# A nanobody against an Actinomycetota protein phosphatase

An aspartate stood out from a loop of this Actinomycetota protein phosphatase, with a second acidic side chain close by. The site ran from there across the end of a short helix to a neighbouring helix.

Target sequence: MARSDPNAWTPGELRLTWVAGERLAVSNLPPRRSLTWLAGQGVTHVVNCRAMVQTWVTRDLVAERAVFGRSRVAHAPMWDLGRPQSPRLWRSAVRFAVLALDDPDAAVLVHCQQGRRRSILVTYAVLRMRGHSAEAASRLIADSRAEAQLVPAYLTSVERWLARTVTS

Starting nanobody: DVQLVESGGGLVQPGGSLRLSCAASESFSSRINMAWYRQGPGEQRELVAVILGGGNANYADSVKGRFTISRDNAKNMVYLLMSNLRPEDTAVYYCNRGPKDPWGQGTQVTVSS

A model of the two together, with the target as the first chain:
């Protein structure tokens, strides 16, 4: 398996995309049985972007913690309403991912339900914190994952947070 | 650039045991996930087990309870202890650190009476 092996989970069950050059991946909600496979693909840390109630009902966060360990899973609980997202909901998960990526052996998976919007907020923020311009981060995401949506309200939420955080 | 060399395969009767070894040609970080895969005759390569850098081990459903993955970071070794082997476990077994690494030659396990 010299290249990724998408055959087990793609296109129907797991839609995994690696952001080129970044050890950062985006997916829909991983099927429970795919979590072990993801670890075998080199994923070491997970950011779950689904709302609290959603994770409670489906127990995906619990399953992720069981496979990867509690210290390797962060939660950015967001509803997907297309509205501004308070940094309180996601900023610690972004920092978690950025810190993890300082280790060259680490790879971070960011997911929500569809891997199209909420996880893109976090992915975008991570790329921005790792030095990409807004334009470069947006381009990397769009080029890597065709189904990604760069929701303006979400990106604006990130940019406002960055303006306060980086300059302080 | 790191080469992984699998060994320990062989012919064994059903119900038997084997321990596979995976040696790295160079040191690797104790923080890296390490995995065993297998490919049976005419089948696609499938994940068998993974051990994360922190020591968590996870298994495919087909081998859970029968196989144990472990690592010895001082020796840069990963092991797969296979117990209660069945004919369907017959495959070439490979170890791998992730999708960017080339596959080694593997080690053949044959379970036959």
């Amino acid at each position: 398996m010299a290249r990724s092996d998408p055959n087990a989970w793609t296109p129907g069950e797991l839609r995994l995309t690696w952001v080129a050059g970044e050890r950062l991946a985006v997916s829909n909600l991983p099927p429970r049985r795919s979590l072990t496979w993801l670890a075998g693909q080199g994923v070491t840390h997970v950011v779950n972007c689904r709302a609290m109630v959603q994770t409670w009902v489906t127990r995906d966060l619990v399953a992720e913690r069981a496979v990867f360990g509690r210290s390797r899973v962060a939660h950015a609980p967001m509803w997907d309403l297309g509205r501004p997202q308070s940094p309180r909901l996601w900023r610690s998960a972004v920092r978690f991912a950025v810190l993890a990526l300082d280790d060259p052996d680490a790879a971070v998976l960011v997911h929500c339900q569809q891997g199209r919007r909420r996880s893109i907020l976090v992915t975008y923020a991570v790329l921005r914190m790792r030095g990409h311009s807004a334009e470069a981060a947006s381009r990397l995401i769009a080029d890597s994952r065709a189904e990604a949506q760069l929701v303006p309200a979400y990106l604006t939420s990130v940019e406002r947070w960055l303006a306060r955080t980086v300059t302080s | 650039d790191v080469q992984l060399v699998e060994s320990g395969g062989g012919l064994v009767q059903p119900g038997g045991s084997l321990r596979l070894s995976c040696a790295a040609s160079e040191s690797f970080s104790s923080r890296i996930n390490m995995a065993w895969y297998r490919q049976g005759p005419g089948e696609q390569r499938e994940l068998v087990a993974v051990i994360l850098g922190g020591g968590n081990a996870n298994y495919a459903d087909s081998v859970k309870g029968r196989f144990t993955i472990s690592r010895d970071n001082a020796k840069n070794m990963v092991y797969l202890l296979m117990s209660n082997l069945r004919p369907e476990d017959t495959a070439v077994y490979y170890c791998n650190r992730g999708p960017k690494d080339p596959w080694g030659q593997g080690t053949q396990v044959t379970v036959s009476s």

All structures and binding effects described here were computed, and none was measured. Numbering is sequential along each chain, without an antibody scheme. Every replacement was made in the binder, starting from the best design so far, called the baseline.

## The helical face and the CDR3 edge

The first variant was Val50Thr/Tyr59Gln. In CDR2, Val50 had packed on target Ala39 and Gly40, while Tyr59 grazed target Thr36. The predicted grip loosened. No reliable pose emerged, but a hydroxyl at position 50 may have suited that small nonpolar surface poorly.

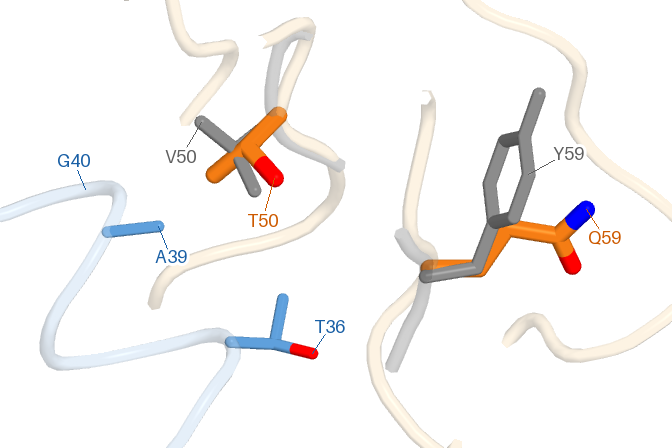
Val50Thr/Tyr59Gln near target Thr36, Ala39 and Gly40, with old side chains gray, new ones orange and target residues blue. Only one of the repeated predictions is pictured each time, with dashes for its possible hydrogen bonds; the text follows the consensus of the predictions, so the two can differ.

Tyr59Ser/Lys100Leu replaced the same tyrosine and a CDR3 lysine that had no steady partner. The modelled interface was plausibly less stable. Its pose was uncertain, and the sparse original contacts did not explain the loss.

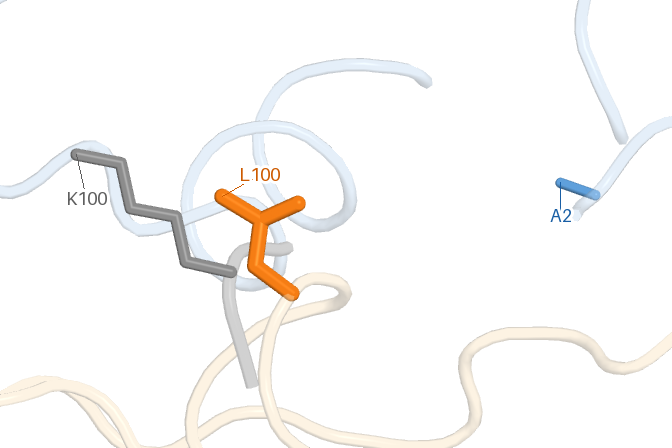
Lys100Leu with target Ala2.

In CDR3, Gly98Glu/Pro99Leu changed a glycine that brushed target Gly40 and Gln41 and a proline resting on Gln41. The binder was predicted to hold less firmly. It could not be placed confidently; glutamate may have crowded the end of the helix.

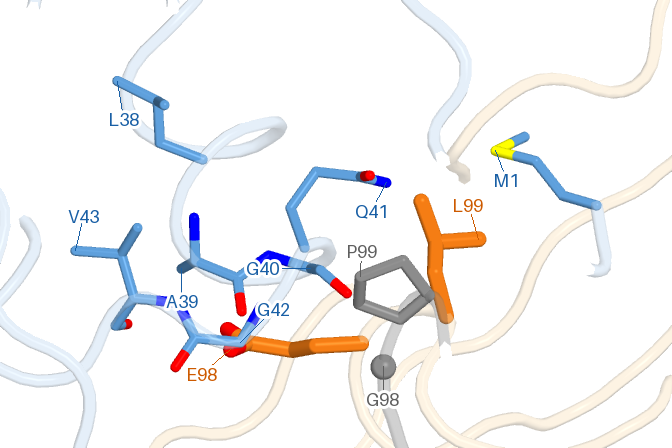
Gly98Glu/Pro99Leu laid onto the earlier pose, near target Gly40, Gln41 and Gly42.

Next came Asn33Glu/Arg97Lys. Asn33, in CDR1, had hydrogen-bonded to the backbone of target Ala39 and Val43, while Arg97 skimmed target Gly42. The computed hold was looser than the baseline's. No dependable pose resulted. An asparagine amide can donate hydrogen bonds to backbone carbonyls and a glutamate carboxylate cannot, which may have mattered.

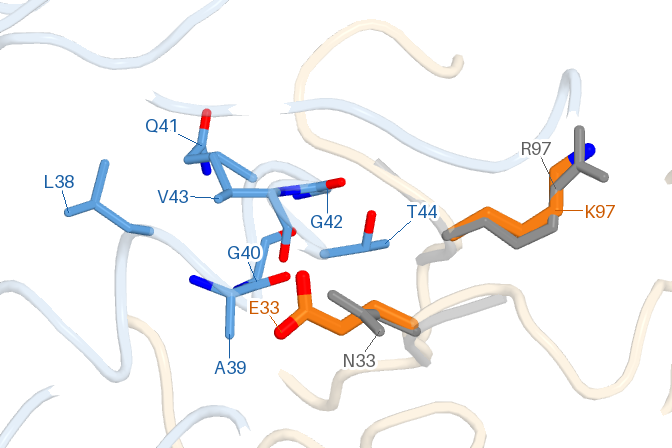
Asn33Glu/Arg97Lys laid onto the earlier pose, near target Ala39, Gly42 and Val43.

## CDR1 and its neighbours

Arg31Phe/Gly54Leu removed an arginine that formed a salt bridge with target Asp103 but lay near the like-charged target Arg72, which Gly54 just reached. Predicted affinity stayed about the same, and the baseline stood. Phe31 packed on Arg72 and Asp103, and Leu54 on Arg72. New packing and relief from repulsion perhaps offset the lost bridge.

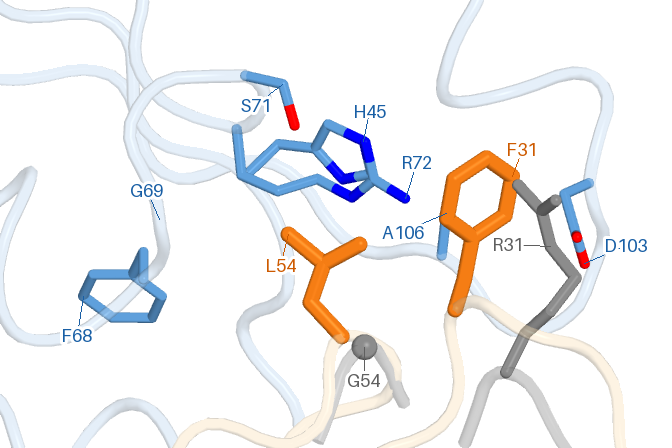
Arg31Phe/Gly54Leu near target His45, Arg72 and Asp103.

Asn33Ser/Asn58Leu altered the backbone-binding Asn33 and a CDR2 asparagine that packed on target Thr36 and Val67 and hydrogen-bonded to the latter's backbone. The predicted grip weakened. The pose was unresolved, though serine may have been too short to reproduce the bonds of Asn33.

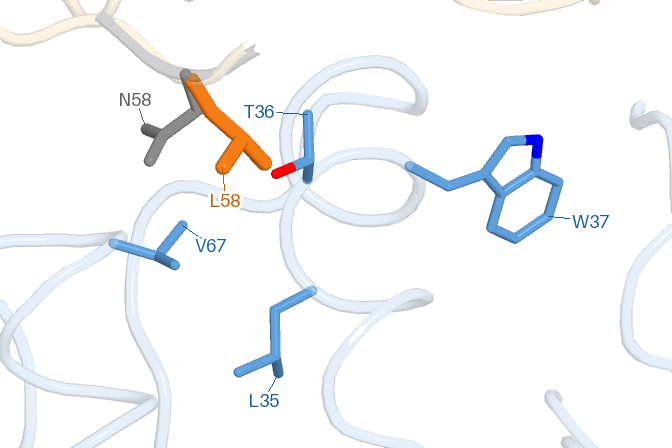
Asn58Leu laid onto the earlier pose, near target Thr36 and Val67.

Arg31Ile/Lys100Arg again replaced the arginine between target Asp103 and Arg72, along with the unpartnered lysine. The modelled interface was plausibly more stable, and this became the baseline. Ile31 packed on target Thr44, His45, Asp103 and Ala106, and binder Arg97 gained a salt bridge to target Asp105. Arg100 found no steady partner, so the branched isoleucine's fit seemed the likelier cause, although it was not tested alone.

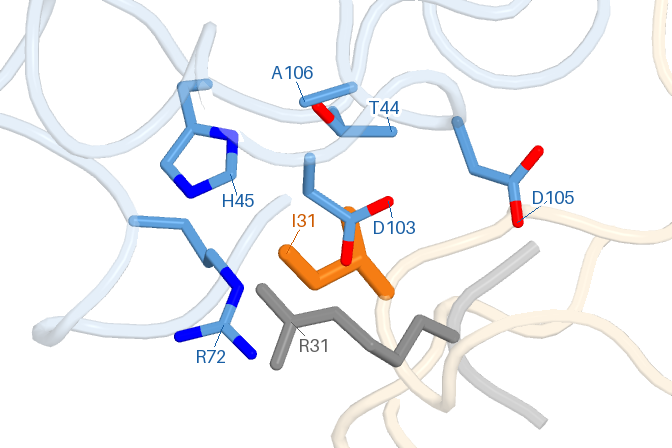
Arg31Ile near target Thr44, His45, Asp103 and Ala106.

Ser29Glu/Ala35His changed a serine hydrogen-bonded to target Asp103 and Asp105 and an alanine lightly touching target Gly40. The binder was predicted to hold far less firmly. No trustworthy pose remained. Glutamate could have been repelled by the aspartates, and histidine may have lacked room.

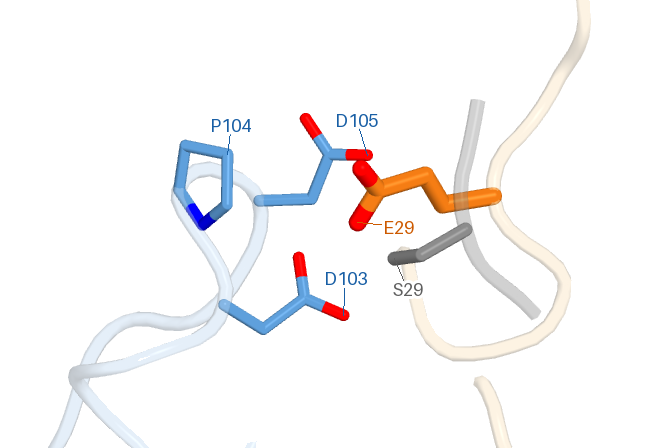
Ser29Glu laid onto the earlier pose, beside target Asp103, Pro104 and Asp105.

Asn33Tyr/Arg97Leu replaced both the asparagine bound to the target backbone and the arginine now paired with target Asp105. The computed hold was far looser than the baseline's. The pose was again uncertain. Tyrosine was probably too bulky for the asparagine's place, and leucine could not form a salt bridge.

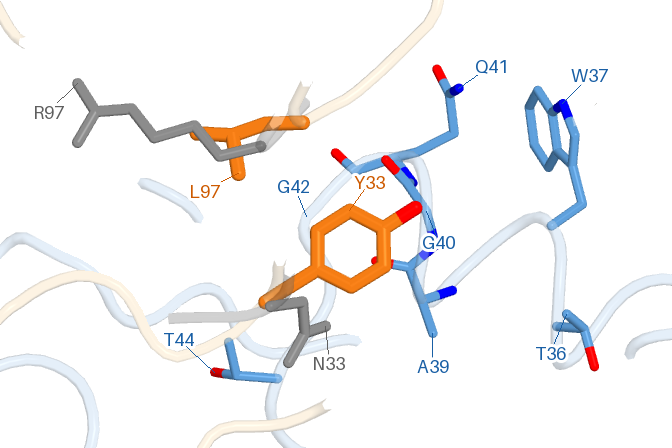
Asn33Tyr/Arg97Leu laid onto the earlier pose, near target Ala39, Gly42 and Thr44.

Ile32Ala/Pro99Val changed residues that packed on target Asp105 and Gln41, respectively. The variant gained predicted affinity and became the baseline. Both new side chains kept the same partners, so the contacts left the gain unexplained.

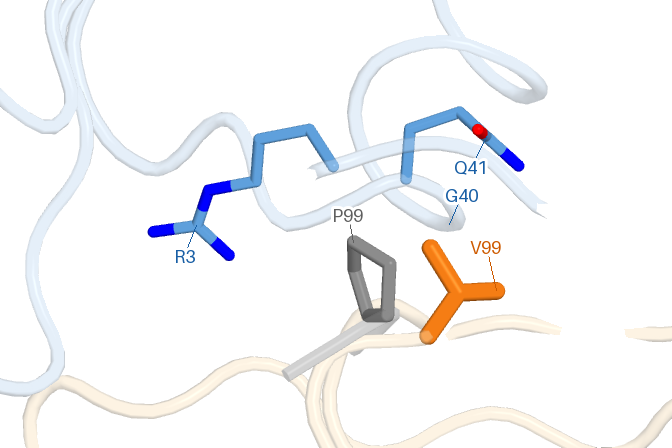
Pro99Val near target Arg3, Gly40 and Gln41.

Ile31Arg/Gly54Arg put positive charges in place of the isoleucine nestled against target Thr44, His45, Asp103 and Ala106 and the glycine beside target Arg72. The predicted grip loosened greatly. Arg31 regained its Asp103 salt bridge but lacked the broader packing, Arg54 pressed against Arg72, and binder Asn58 no longer packed on target Val67. Lost packing and charge repulsion probably both contributed.

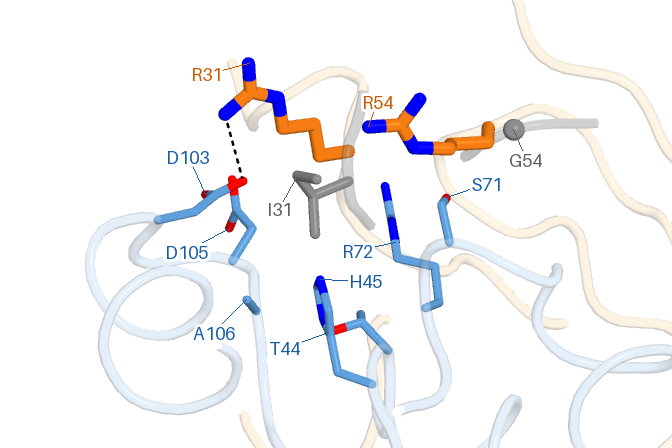
Ile31Arg/Gly54Arg near target His45, Arg72 and Asp103.

## CDR3 and the rim of the site

Val99Pro/Arg100Lys restored the starting residues where valine had rested on target Gln41 and arginine now lay near target Arg3. The modelled interface was plausibly about as stable, so the baseline stayed. Pro99 still packed on Gln41. Lys100 formed a salt bridge with target Asp105 and a hydrogen bond to the backbone of target Pro104, while binder Asn56 lost its bond to target Val67. The result hinted that Ala32 had mattered more than Val99 in the earlier gain.

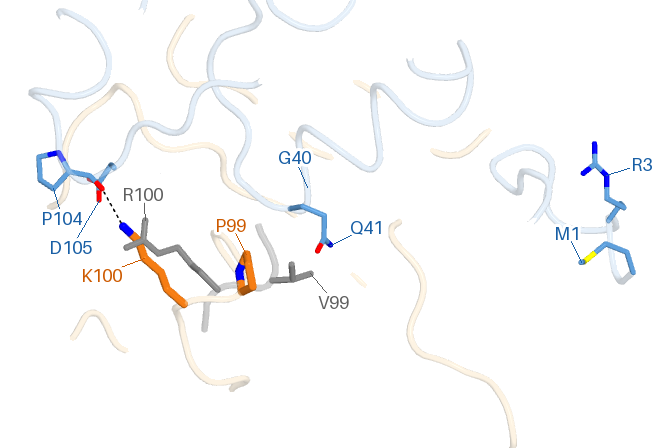
Val99Pro/Arg100Lys near target Gln41, Pro104 and Asp105.

Asn58Leu/Arg100Lys replaced the asparagine on target Thr36 and Val67 and the arginine near target Arg3. The binder was predicted to hold about as firmly, and neither replacement was kept. Leu58 touched only Thr36, Lys100 again engaged target Pro104 and Asp105, and binder Val99 traded packing on target Gln41 for a backbone hydrogen bond. Gains and losses may have cancelled.

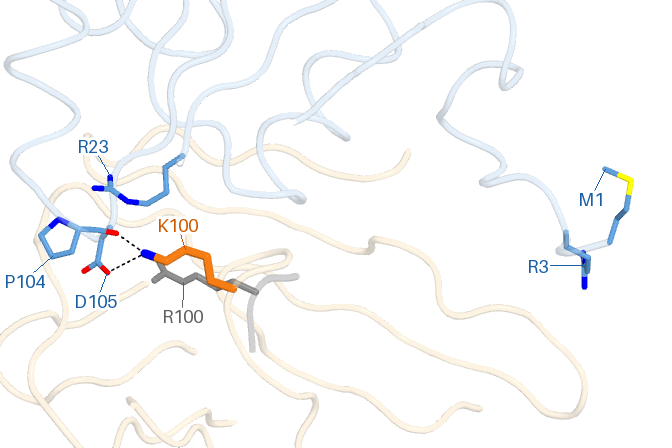
Arg100Lys near target Arg3, Pro104 and Asp105.

Phe28Leu/Asn58Leu combined that Asn58 replacement with one at a phenylalanine that grazed target Asp105. The computed hold was neither firmer nor looser, and the baseline remained. Leu28 was just as peripheral, and Leu58 again kept only target Thr36. The Val67 bond thus seemed dispensable, pointing to Asn33Ser as the likelier problem when it had accompanied Asn58Leu.

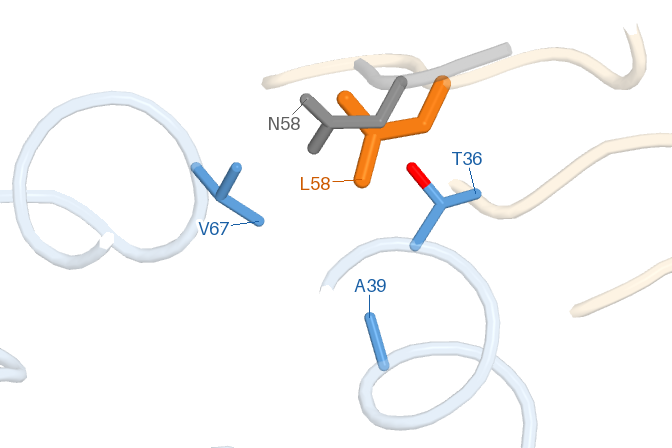
Asn58Leu near target Thr36, Ala39 and Val67.

Asn58Leu/Asp101Arg again gave up the asparagine on target Thr36 and Val67, this time with a CDR3 aspartate that had no steady contact. Predicted affinity rose, making this the baseline. Arg101 formed a salt bridge with target Asp105 and hydrogen-bonded to the Pro104 backbone. Binder Val99 gained a backbone bond to target Gln41, and Arg100 packed on target Trp18. Leu58 touched Thr36 as before and had brought no gain in other pairings, so reversing the charge near the acidic loop was the more plausible cause.

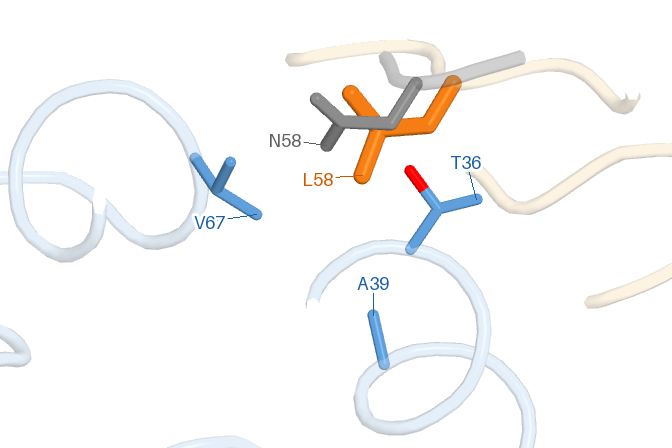
Asn58Leu with target Thr36, Ala39 and Val67.

Ile31Met/Gly98Ser altered the packed isoleucine and the glycine skimming target Gly40, Gln41 and Gly42. The predicted grip slackened. Met31 exchanged target Thr44 for Arg72, and Ser98 bonded to the Gln41 backbone, but binder Val99 and Arg101 lost their hydrogen bonds to the target backbone. Even a small side chain at position 98 may have shifted CDR3, though methionine could share the blame.

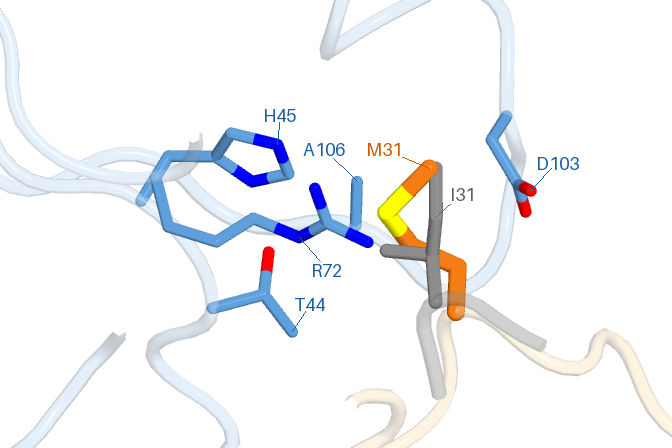
Ile31Met near target Thr44, His45, Arg72 and Asp103.

Val99Pro/Arg101Gly replaced the valine bonded to target Gln41 and the arginine engaging target Pro104 and Asp105. The modelled interface was plausibly less stable. Pro99 packed on target Trp18 and Gln41 but, having no amide hydrogen, could not donate a backbone bond. Gly101 made no steady contact, and binder Arg100 left Trp18. Proline had been tolerated earlier, so losing Arg101 probably mattered more.

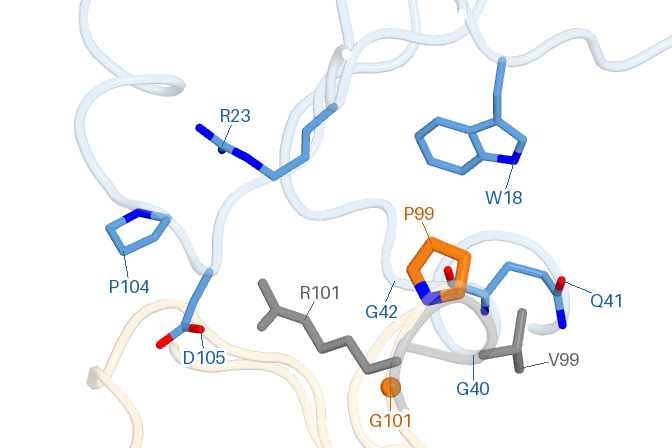
Val99Pro/Arg101Gly near target Trp18, Gln41, Pro104 and Asp105.

## The whole interface

The best design carried Arg31Ile/Ile32Ala/Asn58Leu/Pro99Val/Lys100Arg/Asp101Arg. It was predicted to bind far better than the starting nanobody, with a confidently modelled interface.

Final nanobody: DVQLVESGGGLVQPGGSLRLSCAASESFSSIANMAWYRQGPGEQRELVAVILGGGNALYADSVKGRFTISRDNAKNMVYLLMSNLRPEDTAVYYCNRGVRRPWGQGTQVTVSS

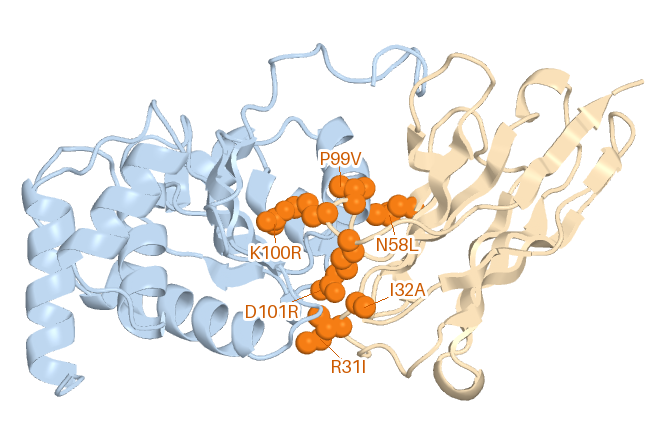
The final complex, with the target pale blue, the binder pale orange and side chains that differ from the start as orange spheres.

At the target's Asp103–Asp105 loop, the predictions favored a small hydrogen-bonding residue at binder position 29, a compact one at 32, and arginines at 97 and 101. At position 31 they favored branched, nonpolar isoleucine against target Thr44, His45 and Ala106, even at the cost of a salt bridge.

Along target Ala39 to Val43, they favored keeping the binder's Asn33 amide, nonpolar Val50 and small Gly98. Binder Tyr37, Leu47, Leu52 and Asn56 also lined the helical face but were never varied, while positions 28, 58, 99 and 100 appeared more tolerant.

The predictions argued against acidic residues facing the aspartate loop, positive charge beside target Arg72, added bulk at binder positions 33, 35 and 98, and loss of Tyr59, for reasons that stayed unclear. Because replacements came in pairs, each single-position preference remained an inference.